User: The target is the toxin-activating lysine-acyltransferase from Enterobacteriaceae.

Target sequence: MSIQYWRKKDEQKAMQLGAISSVIARHPVYGHYPANWLGAWIFNALEHQQAYVHFRSGLPVGFMTWAFLQEETLARLIYSDYVLHWSEWSEGDYLWLVDFCMLEALPEPELIELLSTVFAGYRTVYWCSRQAASQTIYRLHIDRRRLATIDSKRFVELLGQPTHESAS

Starting minibinder: MSFSFFEDLSEGGFSSEEFRVAYELFMEILEEAKKKGYTFREFPKFLLEKVEELLNNSNDEYKELYAFMIKGLKEFLKELKELDS

Modelled complex:
């Protein structure tokens, strides 16, 4: 990073990285990830300004990152251990929650409120658990605050069709 | 125990330049940790060791910054040790 380009957005990025790093280090699962994991999954999100830190009483207690994915990339991510390239984080129309890490689990109403606030103005956000056995896709309709689940095979079949009230 | 690598720097009254120095140091040492295969639980200890080297072996104008970082990292490592109980 050059001295000429250390701006307020760079300080913002650094503050987010620090907060995210402190959450990861405390987390019983994320804390055991290798350090190179940050480069693969956090730095690109920060460079795209697609990260959010959740605070309680002024303390960082969680974070999330997201991407706007094309259909093929999303399908690849669901079916494999695919690592997004930097350019893929903002290439498509599917708002995908890449990482969601909380030191304490949020009750579903709080989760819905948080996601609906962070993603205000978007129609739908999608995610799945990063745990190995999950074959379920979660879908949240932002405006309607409606959370649903979709089988991953069904979801991939639906990729490439018009989405989100596309038939109306 | 409230620890955020760079939020604590802001509360300590450090300048934007000092913020940048801390950030660049964090990133540089993180690259070394990646090459060594450390987990992120192990990274704060590695970072502490490297900053202590800088404080002890450098005629560096950022010694107050390093001392502040060391204090925060020591408190954080104590918390992490308790979590691993």

Reply: All structures and outcomes here are computed, and none has been tested in the laboratory.

User: What does F5S do in the binder's opening loop?

Reply: It is predicted to be tolerated, with no real change in rank. Neither Phe5 nor serine keeps a steady hold on the target, so the ring has little to lose. The starting design remains the parent sequence.

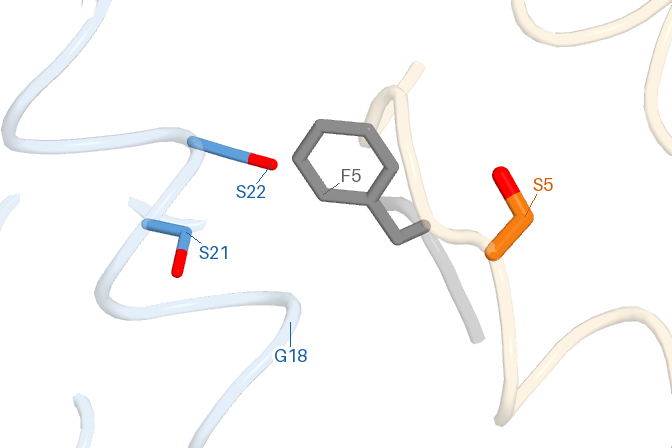
F5S near target Gly18, Ser21 and Ser22, with the old side chain gray, the new one orange and target residues blue. The close-ups each come from a single predicted structure, whose polar contacts are dashed; the text follows the consensus of the predictions, so the two can differ.

User: And Y23W, in helix 2?

Reply: The variant ranks far worse and is dropped. Tyr23 rests against target Trp6 and Ala14; tryptophan keeps both and adds Leu17. The contacts don't explain the drop, though the bulkier ring may fit poorly.

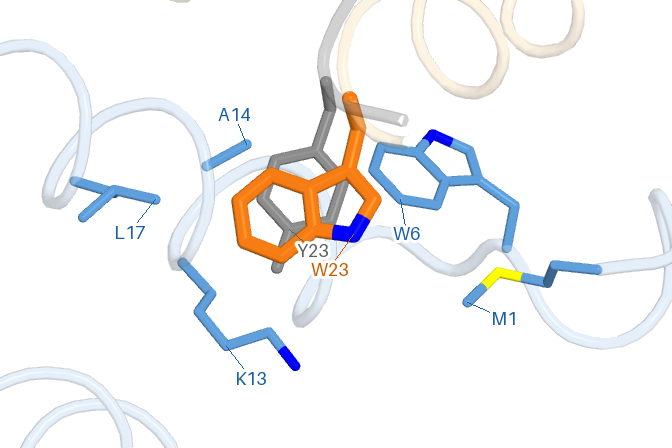
Y23W with target Trp6, Ala14 and Leu17.

User: How about F3V, in the opening loop?

Reply: It scores level with the parent sequence, which stays. Phe3 packs against target Ser22, while valine only grazes it, suggesting that this packing contributes little.

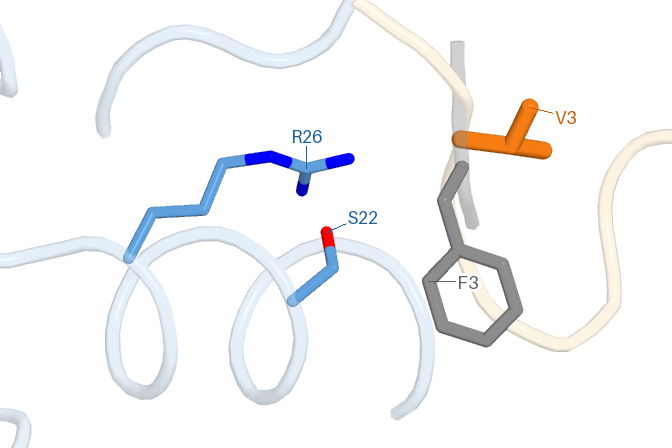
F3V beside target Ser22 and Arg26.

User: What happens with M1G at the N-terminus plus K34A in helix 2?

Reply: The pair ranks better and becomes the parent sequence. Met1 only brushed target Arg26, and glycine makes no lasting contact. Ala34 sits against target Ala35 and Asn36 as lysine did, so the long charged chain seems unnecessary. Binder Phe5 gains target Ser22, while binder Phe6 loses Met15. Neither substitution can be credited alone.

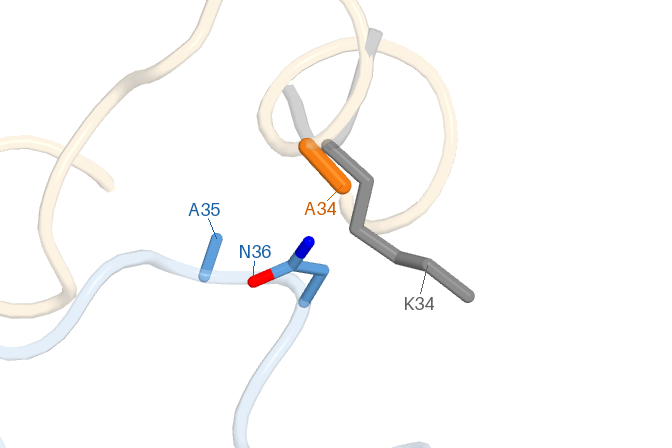
K34A next to target Ala35 and Asn36.

User: What about F76I, in helix 4?

Reply: The calculation disfavors it, so Phe76 stays. The ring lies across target Ser22, Ala25 and Arg26, whereas the shorter, branched isoleucine holds none of them. Binder Phe3 and Leu80 pick up target Arg26 and Ala25, respectively, apparently without compensating.

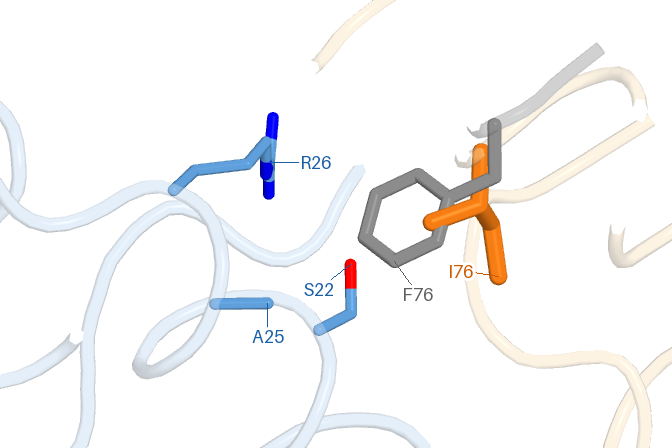
F76I facing target Ser22, Ala25 and Arg26.

User: And F6W, in the opening loop?

Reply: This variant scores below the parent sequence and is set aside. Phe6 covers target Ala14 and Gly18. Tryptophan adds target Met15 and a hydrogen bond to the Ala14 backbone, but binder Ser16 and Phe19 lose target Trp6, and binder Phe5 loses Ser22. The larger ring may displace its neighbors.

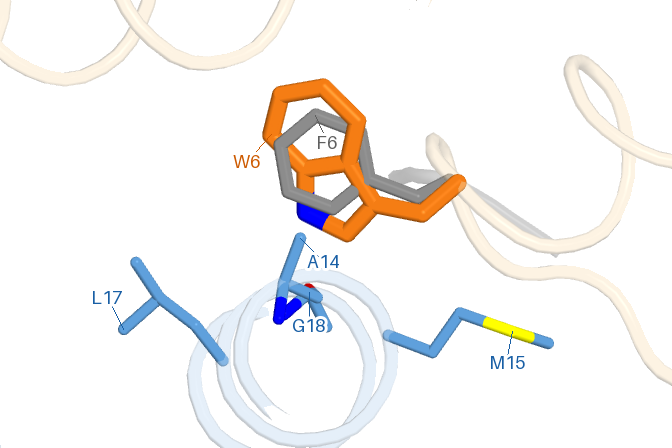
F6W with target Ala14, Met15 and Gly18.

User: What does F40I do in helix 3?

Reply: It is predicted to be advantageous and is carried forward. Phe40 touches target Ser21, Ile24, Ala35 and Leu38, with backbone hydrogen bonds to Gly31 and Tyr33. Isoleucine keeps Ile24, Leu38 and the Tyr33 bond, gives up the rest, and packs against Tyr33 and Trp37. A branched aliphatic side chain probably fits this hydrophobic pocket more comfortably.

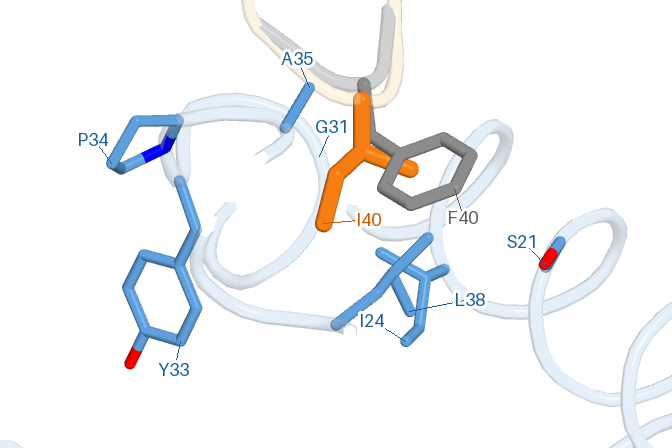
F40I among target Ile24, Tyr33 and Leu38.

User: Suppose S4F in the opening loop is combined with I40A.

Reply: The combination ranks worse and is not kept. Phe4 trades serine's hydrogen bond to the target Ala19 backbone for packing on Gly18 and Ser21. Ala40 retains the backbone bond to target Tyr33 but packs only against Gly31, losing Ile24, Trp37 and Leu38. An underfilled pocket is a plausible cause, though either substitution could contribute.

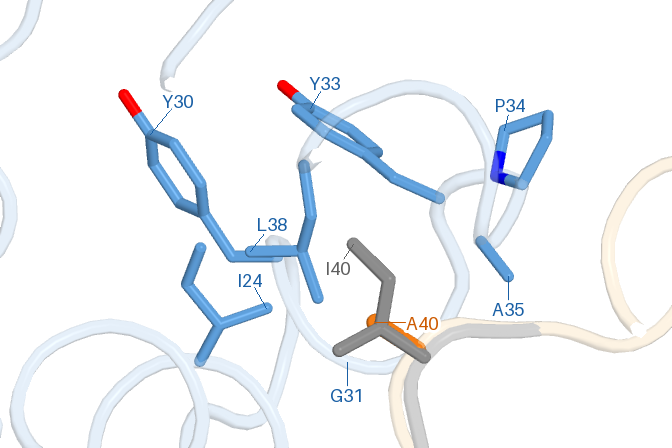
I40A with target Ile24, Gly31, Tyr33 and Leu38.

User: How does P44W fare in helix 3?

Reply: It is tolerated, leaving both the rank and the parent sequence unchanged. Pro44 scarcely reaches target Ala25. Tryptophan packs against Ser21 and Ser22 and hydrogen-bonds to the Ser21 backbone, while binder Thr39 loses target Tyr33. The new contacts bring no net gain.

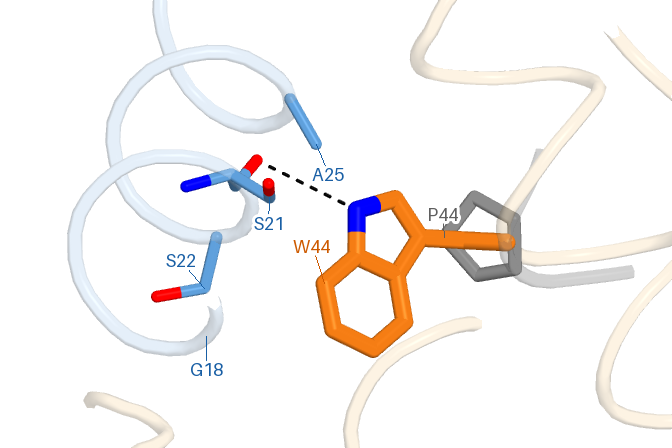
P44W near target Ser21, Ser22 and Ala25.

User: And F5L?

Reply: It ranks about the same, and Phe5 is retained. In this parent sequence the ring lies on target Gly18, Ser21 and Ser22, while leucine has no stable contact. As with serine earlier, the ring appears dispensable.

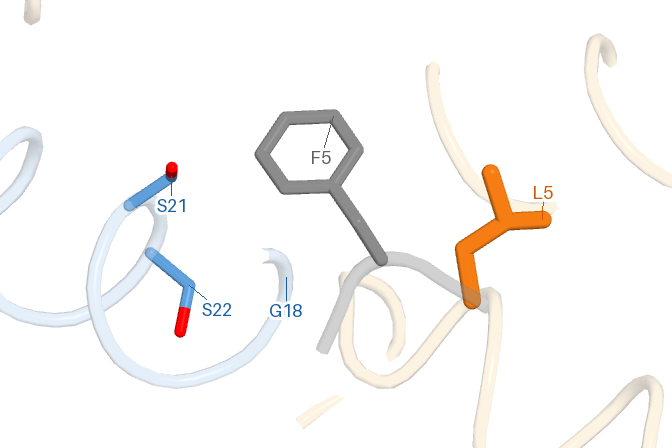
F5L beside target Gly18, Ser21 and Ser22.

User: What about E7S in helix 1 with E24R in helix 2?

Reply: The calculation is indifferent, so the parent sequence stands. Ser7 touches target Met15 just as glutamate did, and neither residue at binder position 24 engages the target. Together, these charge changes seem to matter little.

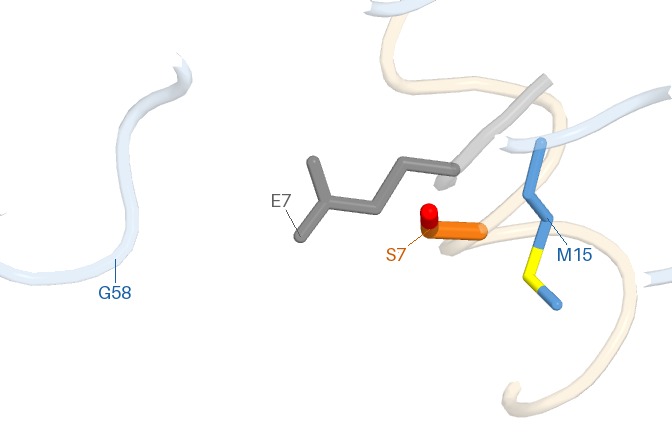
E7S next to target Met15.

User: And the loop substitutions S2D and T39W together?

Reply: They score below the parent sequence, and both are discarded. Asp2 loses serine's contact with target Leu59. Thr39 packs against target His32 and Tyr33, but tryptophan keeps only His32. This variant cannot show which loss matters.

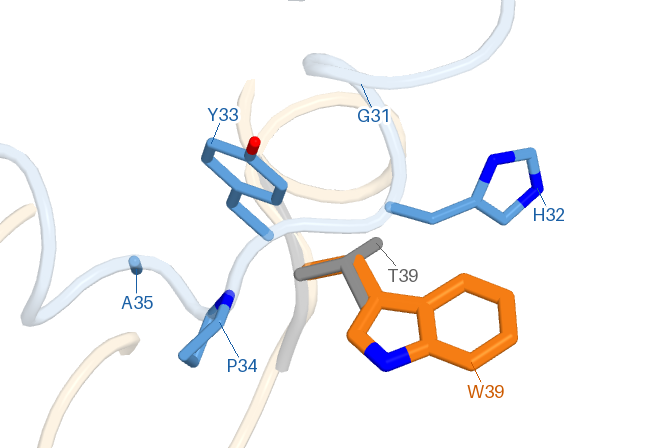
T39W with target His32 and Tyr33.

User: What does F19I do in helix 2?

Reply: The calculation favors it, making this the new parent sequence. Phe19 touches target Trp6, Glu11, Ala14 and Met15; isoleucine keeps just Glu11 and Met15. Meanwhile, binder Gly1 and Ser16 gain backbone hydrogen bonds with target Arg26 and Trp6, respectively, and binder Ser4 packs against Ala19. The smaller side chain may let the surrounding chain settle closer.

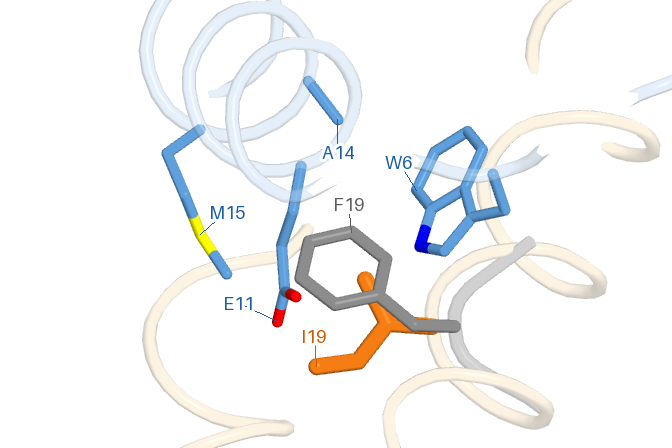
F19I among target Trp6, Glu11, Ala14 and Met15.

User: How about I40Y?

Reply: It ranks worse, so Ile40 stays. Tyrosine keeps target Ile24 and Leu38 and, much like the original phenylalanine, contacts Gly31 and Ala35. It loses isoleucine's packing against Tyr33, Pro34 and Trp37. Both aromatics trail isoleucine, which suggests that shape matters more than bulk here.

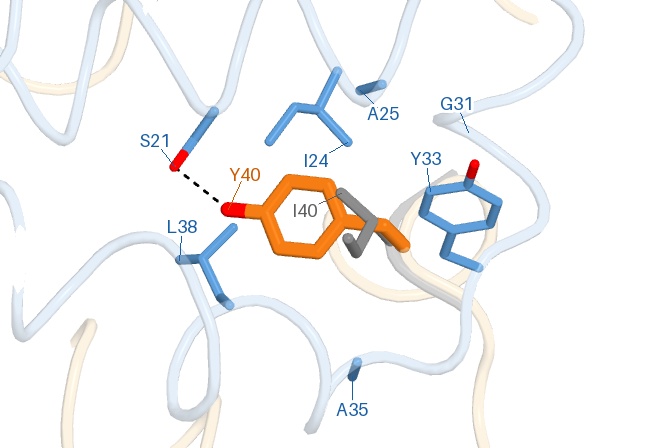
I40Y with target Ile24, Tyr33, Ala35 and Leu38.

User: And S2D by itself?

Reply: It is disfavored and left out. Ser2 skims target Arg26 and Leu59, and aspartate skims Leu59 and Pro60. The clearer change is next door: binder Gly1 and Phe3 lose their backbone hydrogen bonds to target Arg26, and Phe3 also loses its bond to Ser22. Aspartate may unseat this loop, and it could account for the earlier drop with T39W.

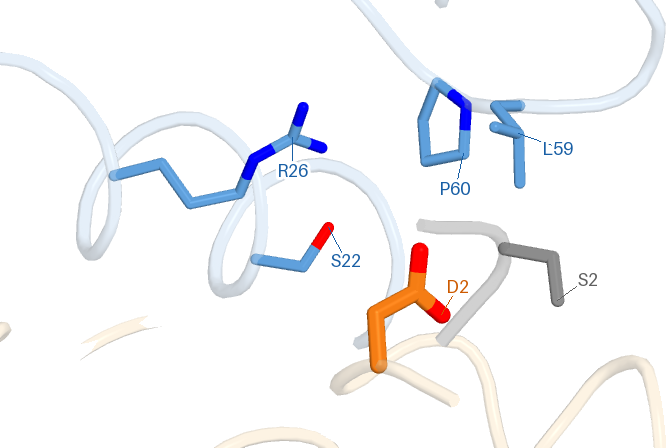
S2D near target Arg26, Leu59 and Pro60, with the old binder overlaid on the new pose.

User: What happens with R41W, in helix 3?

Reply: It is predicted to be severely damaging, and Arg41 is kept. Arginine packs against target Ala25 and hydrogen-bonds to the backbone of Ala25 and His27. Tryptophan retains only the packing and backbone bond with target Gly31. Arginine's long reach and hydrogen-bond donors probably suit the carbonyls exposed where this target helix ends.

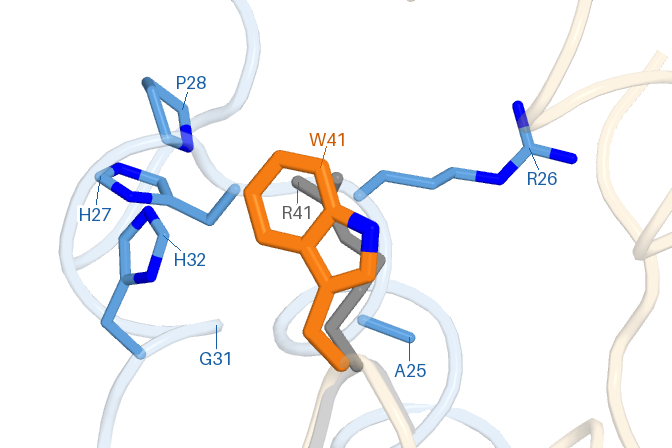
R41W facing target Ala25, His27 and Gly31.

User: What about F6H together with F76N?

Reply: The variant scores far below the parent sequence and is dropped. His6 keeps target Gly18 but exchanges Ala14 for Met15. Asn76 loses target Ala25 and hardly reaches Ser22 and Arg26. Binder Gly1 and Phe3 also lose their backbone bonds to the target. Both substitutions put polar groups where a nonpolar ring packed, but their effects cannot be separated.

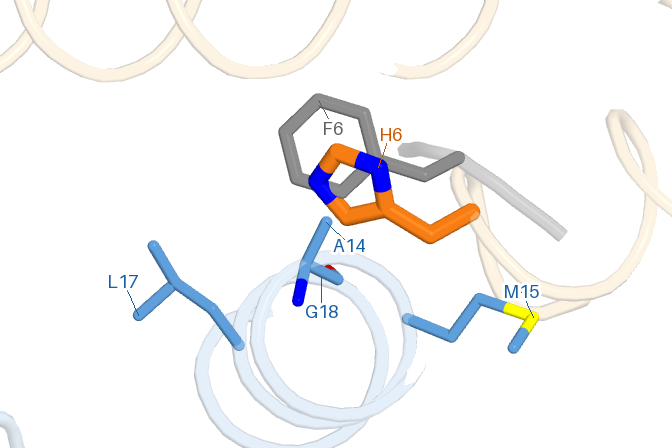
F6H with target Ala14, Met15 and Gly18.

User: And R41L with F76I?

Reply: This pair ranks far worse and is not adopted. Leu41 stays against target Gly31, but its side chain cannot make arginine's hydrogen bonds to Ala25 and His27. Ile76 again loses target Ser22, Ala25 and Arg26. F76I alone cost less in an earlier parent sequence, so losing Arg41 probably adds to the damage.

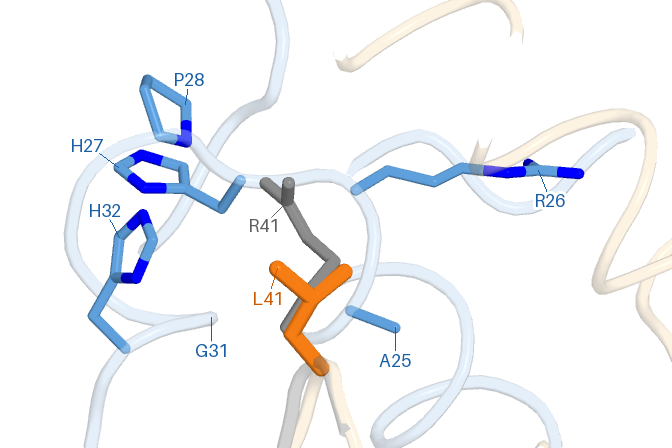
R41L beside target Ala25, His27 and Gly31.

User: Which design comes out best?

Reply: The one carrying M1G, K34A, F40I and F19I. It ranks far better than the start, and its interface is predicted with confidence.

Final sequence: GSFSFFEDLSEGGFSSEEIRVAYELFMEILEEAAKKGYTIREFPKFLLEKVEELLNNSNDEYKELYAFMIKGLKEFLKELKELDS

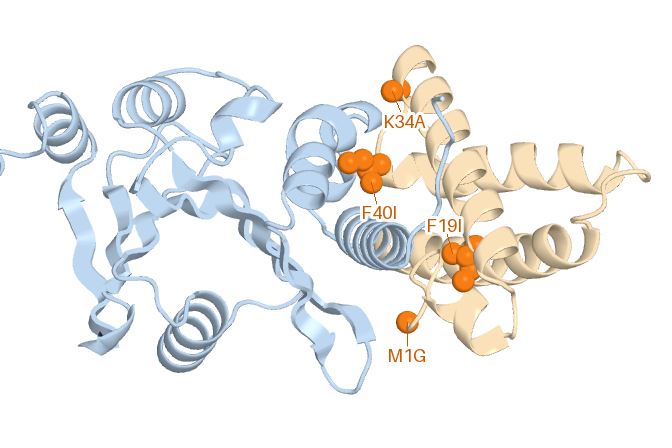
The final complex, with the target pale blue, the binder pale orange and side chains that differ from the start as orange spheres.

User: So what does this target want from a binder?

Reply: The predictions favor binder Arg41 bonding to the backbone of target Ala25 and His27, and the ring of binder Phe76 covering Ser22, Ala25 and Arg26. They prefer isoleucine to phenylalanine at binder position 40, against target Ile24, Trp37 and Leu38, and at position 19, against Glu11 and Met15. Binder Tyr23 and Phe6 suit the surface around target Ala14 better than tryptophan does.

The modelled interface also includes hydrophobic packing from binder Phe26, Met27 and Leu30, and a salt bridge from binder Glu79 to target Arg26, though no variant tests these. Binder positions 3, 5, 7, 24 and 44 tolerate the changes tried.

The calculation argues against tryptophan at binder positions 6, 23 and 41, aromatics at 40, aspartate at 2, and giving up the ring at 76. Overall, it appears to favor side chains that fit their sites over those that simply touch more of the target.